User: The target is a bacterial pyrimidine/purine nucleoside phosphorylase, and the site lies mostly on its beta strands.

Target: MSDKFDNVSVGKKANVFFDGKCVSHSVFFPDGSRKTVGVILPGSQLTFNVGAPELMEITSGTCDVKIAGEAAFKTYTAGTSFKVAENGSFDIHAKDEVNYVCSFG

Starting nanobody: QVQLQESGGGLVQAGGSLRLSCAASGSLSNVLLMGWYRQAPGKEREFVAGINIFDELTYADSVKGRFTISRDNAKNTVYLQMNSLKPEDTAVYYCAVKVYRVDTKTNTRDSEYFYWGQGTQVTVSS

Computed backbone of the complex, before any changes:
């Protein structure tokens, strides 16, 4: 598992959600795909709406996530991931500083 | 919103050539891919050619060596030069643009999707 991406372009303007509680940048790959890398600040309790299907990979920290339509929150830590269907949503509760990579499609 | 305006279709005899153009306007930031798809009667829409943000070109096997995709970044226009046309190339050709959009305030979402042109008919007679 690599701690970095090589040979990519990075969007200079950050995506700032919830008054800075979540910040990400878009990363563009040679295969034409896009990901975002981001951070959610400790103690944040956020709801995201999803357009295209997403894979959320947690790279550090601990969070509890409830995907809309599921019964309960589940805990995710570094090296774990969850998927959100097209036009879905999820609640994410960051217990500490949570870093992630989001992939689309 | 991205608006796509296609031109250059028509009727041509086998072995002939056509050049398609697609001008993109509107929300021109956040474009990931521009390209062409086609759909013949009774068939599913299929990929023809595309250019990604790294200027890498991709072609369907059925058109390699005959079709050339190019782009004028100053005009946000993509072209498809179609040479050595065959009756099998008869189809409606659609310009396609893949974009991403981030809404940090209203919907709090990050999304990707395709825009499609209205299509232009290409008919290759034998």
């Amino acid at each position: 598992m690599s701690d970095k991406f090589d040979n990519v372009s990075v969007g200079k303007k950050a995506n700032v959600f919830f008054d800075g509680k979540c910040v990400s940048h878009s990363v563009f790959f040679p295969d034409g795909s896009r990901k975002t890398v981001g951070v959610i600040l400790p103690g944040s309790q956020l709801t995201f709406n999803v357009g295209a299907p997403e894979l959320m990979e947690i790279t550090s920290g601990t969070c509890d996530v409830k995907i809309a339509g599921e019964a309960a929150f589940k805990t995710y830590t570094a090296g774990t991931s969850f998927k959100v269907a097209e036009n879905g949503s999820f609640d994410i509760h960051a217990k500490d500083e949570v870093n992630y990579v989001c992939s689309f499609g | 919103q991205v608006q796509l305006q296609e031109s250059g279709g028509g009727l041509v005899q086998a072995g002939g050539s056509l050049r398609l153009s697609c001008a993109a306007s509107g929300s021109l930031s956040n474009v990931l891919l521009m390209g062409w798809y086609r759909q013949a009667p009774g068939k599913e829409r299929e990929f023809v050619a595309g250019i990604n943000i790294f200027d890498e070109l991709t072609y369907a096997d059925s058109v390699k060596g005959r079709f050339t995709i190019s782009r004028d970044n100053a005009k946000n226009t993509v072209y498809l030069q179609m040479n050595s046309l065959k009756p099998e190339d008869t189809a409606v050709y659609y310009c396609a643009v893949k974009v991403y959009r981030v809404d940090t305030k209203t919907n709090t979402r990050d999304s990707e999707y395709f825009y499609w042109g209205q299509g232009t008919q290409v008919t290759v007679s034998s």

How are changes judged?

Reply: Every structure and outcome is computed, with nothing measured in a lab. Each trial is compared with the reference, the best design so far. Changed residues are the nanobody's and their contact partners the target's, numbered sequentially along each chain.

User: What do Asn52Thr in CDR2 and Asp110Gly in CDR3 do? Asn52 hydrogen-bonds to Pro30's backbone, while Asp110 salt-bridges Arg34 and touches Phe104.

Reply: They are predicted to strengthen binding and are kept. Thr52 retains the bond and rests against Pro30, Asp31 and Gly32, while Gly110 pairs backbones with Ala52. Glycine may let the loop approach closer, though either change could be responsible.

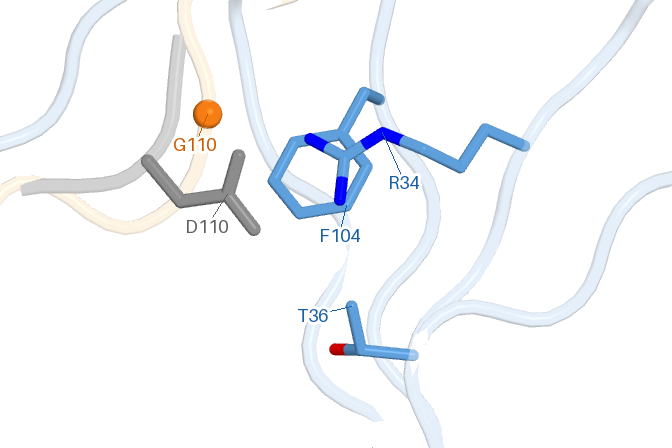
Asp110Gly, with the old residue gray, the new orange, and target Arg34, Thr36 and Phe104 blue. These views use one predicted model apiece and draw its polar contacts as dashes; the description keeps to bonds found in a majority of the models.

User: And Thr52Tyr with Phe54Ile? Thr52 holds that loop, and Phe54 touches Val8, Ser9 and Phe28 through Pro30.

Reply: This pair is predicted to weaken binding. Tyr52 loses Pro30, and Ile54 reaches only Phe29 and Pro30, suggesting a poorer fit.

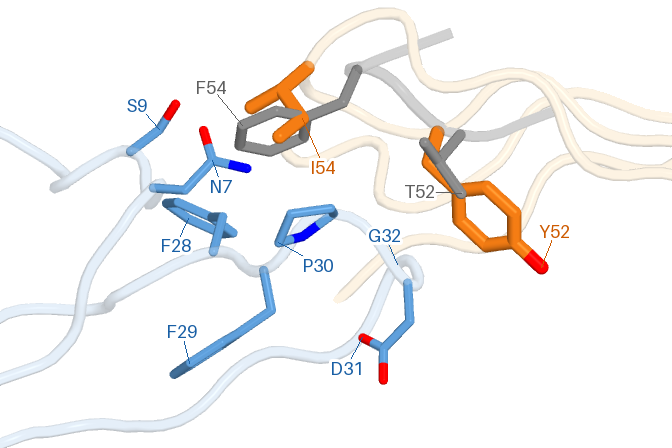
Phe54Ile and Thr52Tyr beside target Phe28 through Gly32.

User: What about Val102Leu and Gly110Ser? Val102 sits against Asn15 and Phe17, and Gly110 bonds to Ala52.

Reply: Binding is predicted to weaken sharply. Ser110 adds Arg34 and Phe104 contacts, but Leu102 loses Phe17 and only grazes Asn15 and Arg34. Extra bulk may displace the loop.

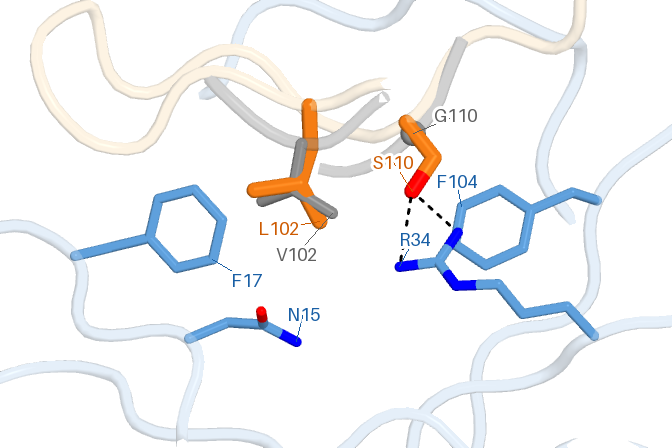
Gly110Ser and Val102Leu with target Asn15, Phe17, Arg34 and Phe104.

User: How do Tyr100Gly and Gly110Leu fare? Nanobody Tyr100 lies against Phe28 and Arg34, and Gly110 meets Ala52.

Reply: They are predicted to weaken binding greatly, and no reliable pose emerges. Losing the ring or crowding position 110 could explain it.

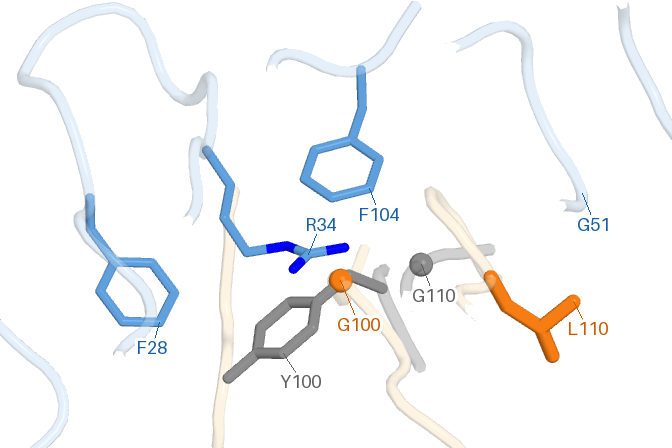
Gly110Leu and Tyr100Gly with target Phe28, Arg34 and Phe104.

User: What of Asp103Asn, Thr108Lys and Arg109Leu? Asp103 grazes Phe17, Thr108 touches Asn49, and Arg109 salt-bridges Glu54 amid Phe17, Phe48, Met56, Phe90 and Phe104.

Reply: This trial is predicted to weaken binding. Leu109 keeps some aromatic neighbours without the salt bridge, while Asn103 and Lys108 make only glancing contact. Looser packing may contribute.

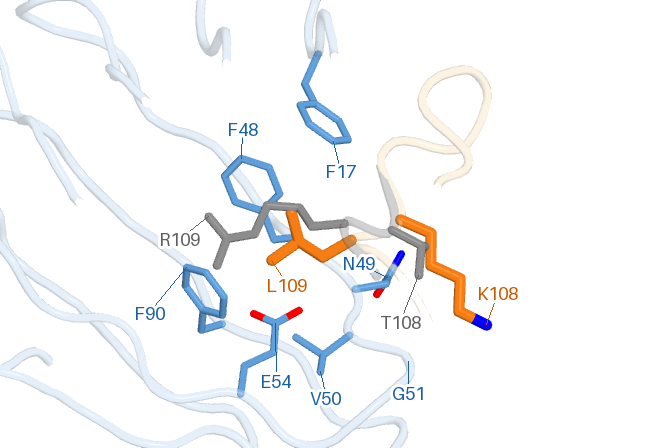
Arg109Leu and Thr108Lys with target Phe17, Asn49 and Glu54.

User: And Tyr100Ile with Glu112Asp? The tyrosine covers Phe28 and Arg34, and the glutamate touches Ala52 and Phe104.

Reply: Predicted binding weakens greatly, with no dependable placement. The shorter side chains may not reach their partners.

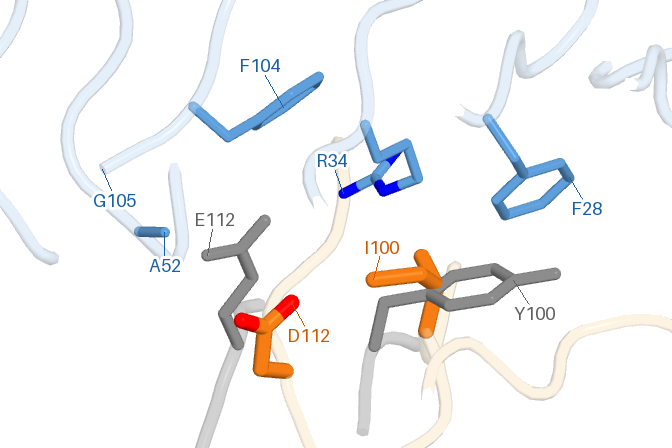
Tyr100Ile and Glu112Asp with target Phe28, Arg34, Ala52 and Phe104.

User: What about Asn107Met, Arg109Val and Gly110Ile? Asn107 touches Phe17 and Phe18 and pairs backbones with Asn49, Arg109 fills the aromatic pocket, and Gly110 meets Ala52.

Reply: Together they are predicted to weaken binding severely. The pose is uncertain, but adjacent branched residues might distort the loop.

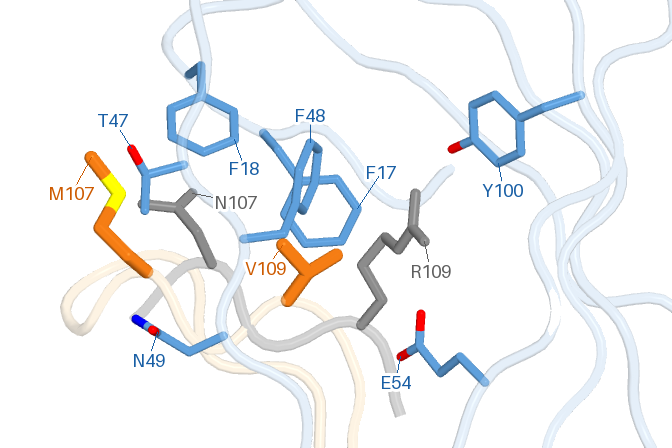
Arg109Val and Asn107Met with target Phe17, Phe18, Asn49 and Glu54.

User: Does Val31Pro in CDR1 matter? Val31 has no stable target contact.

Reply: It is predicted to weaken binding. Proline has no stable contact either, so the contacts offer no explanation.

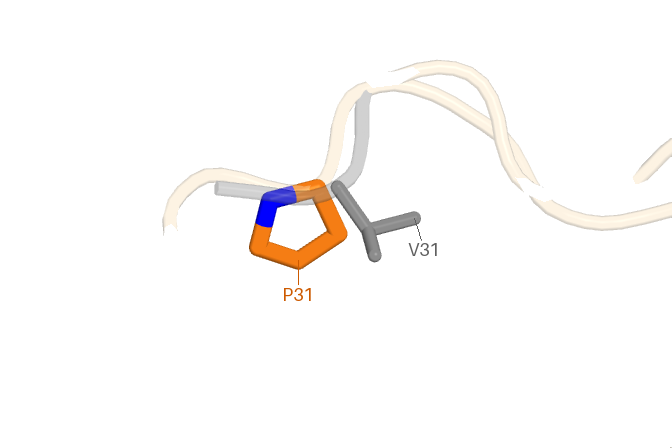
Val31Pro, with no target residue close enough to draw.

User: How about Phe54His, Asp103Ser and Thr104Ser? Phe54 covers the Phe28 patch, Asp103 grazes Phe17, and Thr104 touches Val16 and Phe17.

Reply: Binding is predicted to weaken. His54 hydrogen-bonds to Ser9 and Phe29's backbone but loses Val8, Ser103 still grazes Phe17, and Ser104 loses Val16. The new bonds may not repay the lost nonpolar contact.

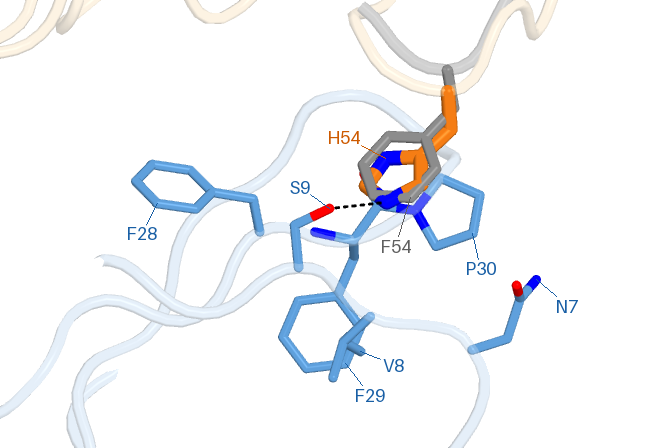
Phe54His with target Val8, Ser9, Phe28 and Phe29.

User: And Thr104Tyr, Asn107Lys and Gly110Tyr, where the old partners include Val16, Asn49 and Ala52, respectively?

Reply: These are predicted to weaken binding greatly, leaving no trustworthy pose. All add bulk, so crowding is plausible.

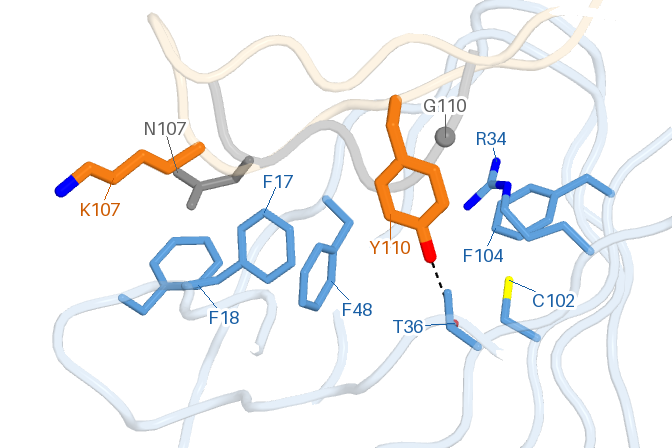
Gly110Tyr and Asn107Lys with target Phe17, Phe18, Arg34 and Phe104.

User: What does Arg109Glu do alone? The arginine pairs with Glu54 in the aromatic pocket.

Reply: The charge reversal is predicted to strengthen binding and joins the reference. Glu109 hydrogen-bonds to target Ser24, Thr36 and Tyr100 while still touching Phe17 and Phe104. Those hydroxyls probably suit a carboxylate well enough to outweigh the lost salt bridge.

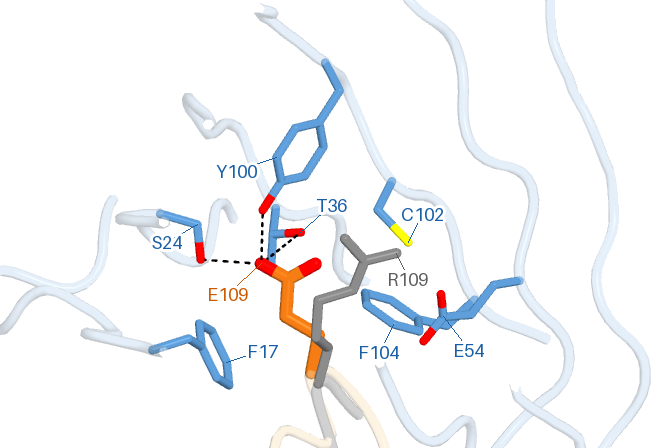
Arg109Glu with target Ser24, Thr36, Glu54 and Tyr100.

User: What about Phe54Tyr on the Phe28 patch, with Asp103Gly, where aspartate grazes Phe17?

Reply: They are predicted to weaken binding. Tyr54 adds hydrogen bonds to Ser9 and Phe28's backbone, but nanobody Thr52, Asn107 and Glu109 lose some packing. The hydroxyl may shift CDR2, or glycine may loosen CDR3.

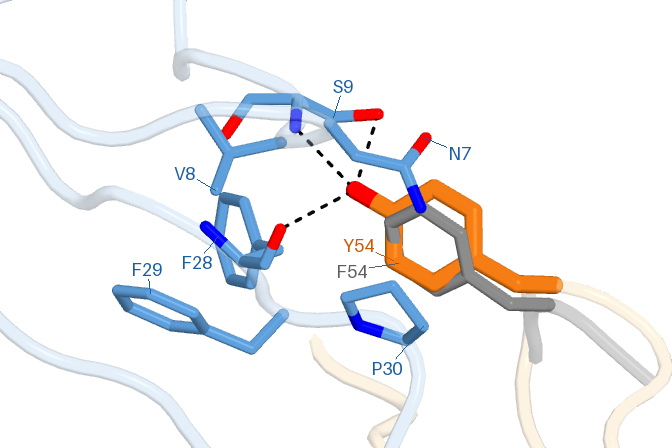
Phe54Tyr with target Ser9, Phe28, Phe29 and Pro30.

User: And Ile53Gln with Thr108Ile? Ile53 has no stable contact in the reference, and Thr108 touches Asn49 and Val50.

Reply: Binding is predicted to strengthen, so both carry forward. Gln53 reaches Phe28 and Ile108 keeps Asn49, although nanobody Thr52 loses Pro30. The new contact or isoleucine's preference for an extended backbone might help.

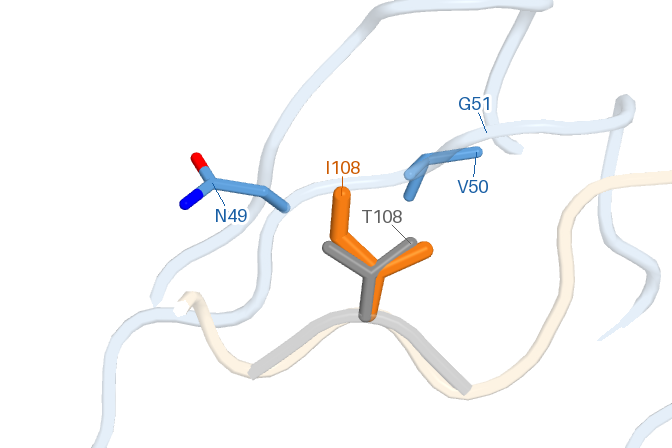
Thr108Ile with target Asn49, Val50 and Gly51.

User: How do Val102Ser and Asp103Gln fare? Val102 rests on Asn15 and Phe17, which Asp103 skims.

Reply: They are predicted to weaken binding sharply. Ser102 hydrogen-bonds to Asn15 but leaves Phe17, and nanobody Glu109 loses its Ser24 and Arg34 bonds. As with leucine, losing valine's fit may matter, though neither trial isolates it.

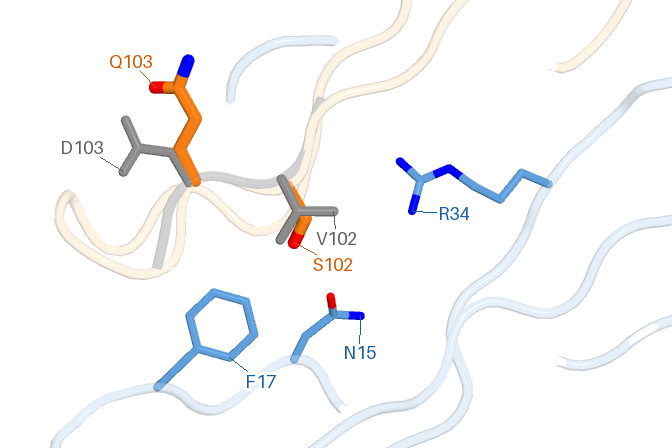
Val102Ser and Asp103Gln with target Asn15, Phe17 and Arg34.

User: What about Gly110Ser alone, at the backbone bond to Ala52?

Reply: It is predicted to weaken binding greatly. Serine keeps that bond and adds Arg34, Gly51 and Phe104 contacts, while nanobody Glu109 loses packing against target Tyr100. Contacts hardly explain so large an effect, but the loop may need glycine's small size or backbone freedom.

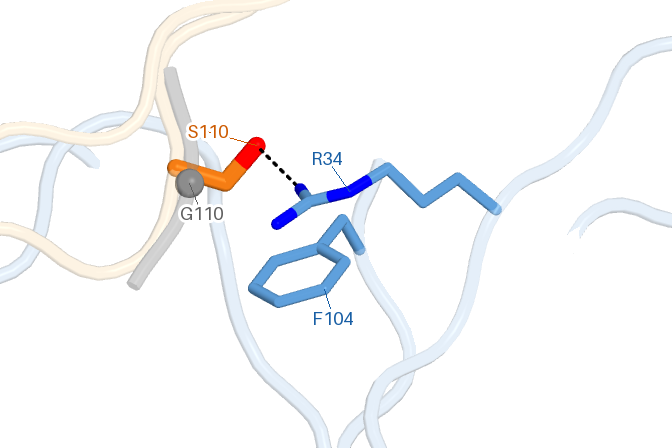
Gly110Ser with target Arg34 and Phe104.

User: And Leu57Thr, Thr58Asn and Thr106Arg? Only Thr106 has a stable contact, from its backbone to Asn49.

Reply: This set is predicted to strengthen binding and enters the reference. Asn58 hydrogen-bonds to Pro30's backbone, Arg106 keeps the Asn49 bond, and Thr57 finds no lasting partner. The added bond may help, but it is not tested alone.

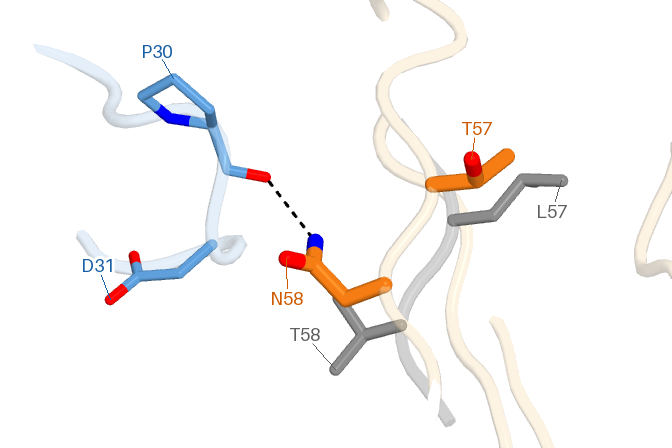
Thr58Asn and Leu57Thr with target Pro30 and Asp31.

User: What of Phe54Gln and Asn58Glu? Phe54 now touches Ser9 and Phe28, and Asn58 holds Pro30.

Reply: Predicted binding weakens. Gln54 bonds to Ser9 but leaves Phe28, and Glu58 loses Pro30, perhaps because a carboxylate cannot donate a hydrogen bond.

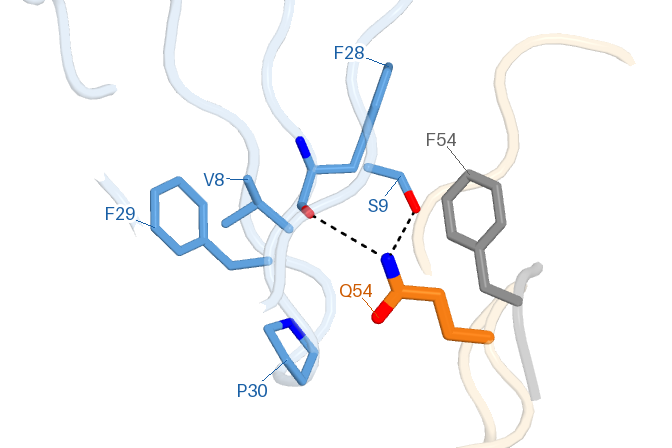
Phe54Gln with target Ser9, Phe28 and Pro30.

User: How about Tyr100Gln and Gly110Ser, where tyrosine meets Phe28 and Arg34 and glycine meets Ala52?

Reply: The pair is predicted to weaken binding severely, with no credible pose. Serine alone is already costly, so glutamine's share is unclear.

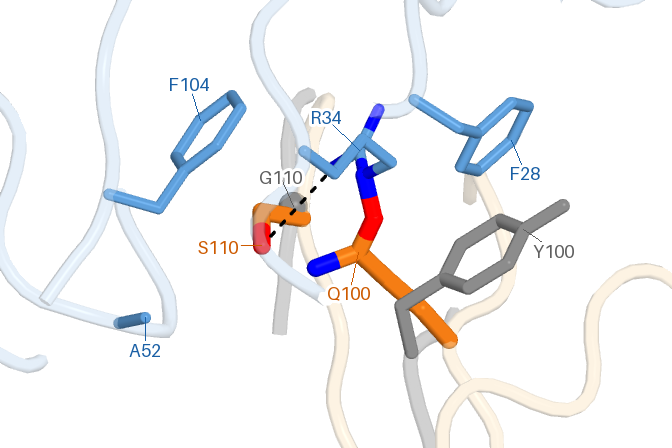
Gly110Ser and Tyr100Gln with target Phe28, Arg34, Ala52 and Phe104.

User: And Ser29Asp with Ser111Thr? Ser29 has no stable partner, and Ser111 brushes Gly51 and Ala52.

Reply: Predicted binding is essentially unchanged, and the reference stays. The contacts are also the same, suggesting that both positions are peripheral.

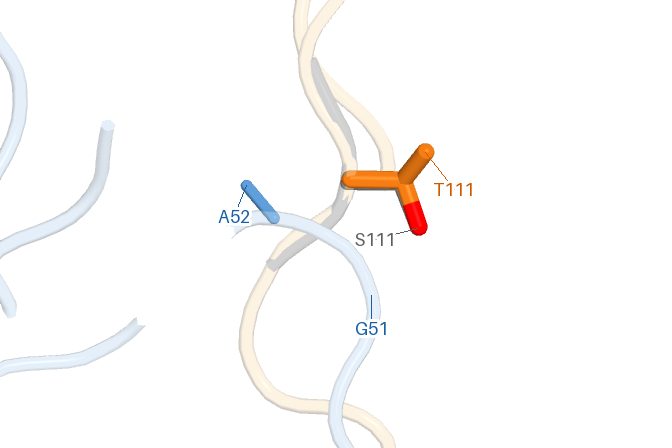
Ser111Thr with target Gly51 and Ala52.

User: Which design is best overall?

Reply: The one carrying Asn52Thr, Ile53Gln, Leu57Thr, Thr58Asn, Thr106Arg, Thr108Ile, Arg109Glu and Asp110Gly. It is predicted to bind far more strongly than the start, with a confidently modelled interface.

Its sequence: QVQLQESGGGLVQAGGSLRLSCAASGSLSNVLLMGWYRQAPGKEREFVAGITQFDETNYADSVKGRFTISRDNAKNTVYLQMNSLKPEDTAVYYCAVKVYRVDTKRNIEGSEYFYWGQGTQVTVSS

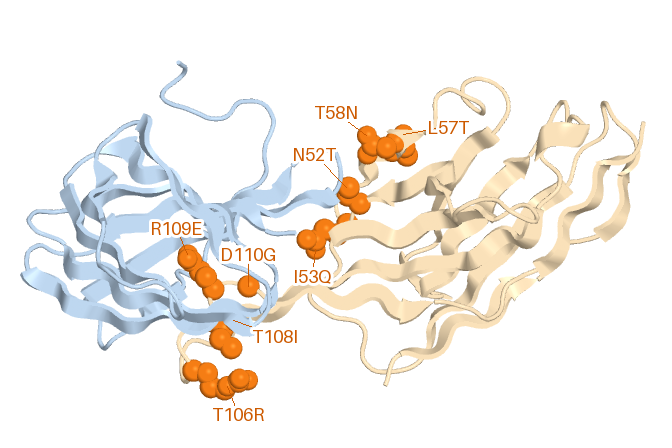
The final complex, with the target pale blue, the nanobody pale orange and changed side chains as orange spheres.

User: What does this target want from a binder?

Reply: The predictions favor a CDR3 whose backbone pairs with target Asn49 and Ala52 through Asn107 and Gly110. The clearest preferences, each tested alone, are glycine at 110 and a glutamate at 109 that meets the hydroxyls of target Ser24, Thr36 and Tyr100.

Combined changes suggest aromatic rings at nanobody positions 54 and 100 against target Phe28, compact branched residues at 102 and 104 against target Asn15 through Phe17, and a hydrogen-bond donor at 58 for target Pro30. The predictions disfavor a side chain at 110, proline at 31, and trading nonpolar packing at 54 or 102 for extra hydrogen bonds.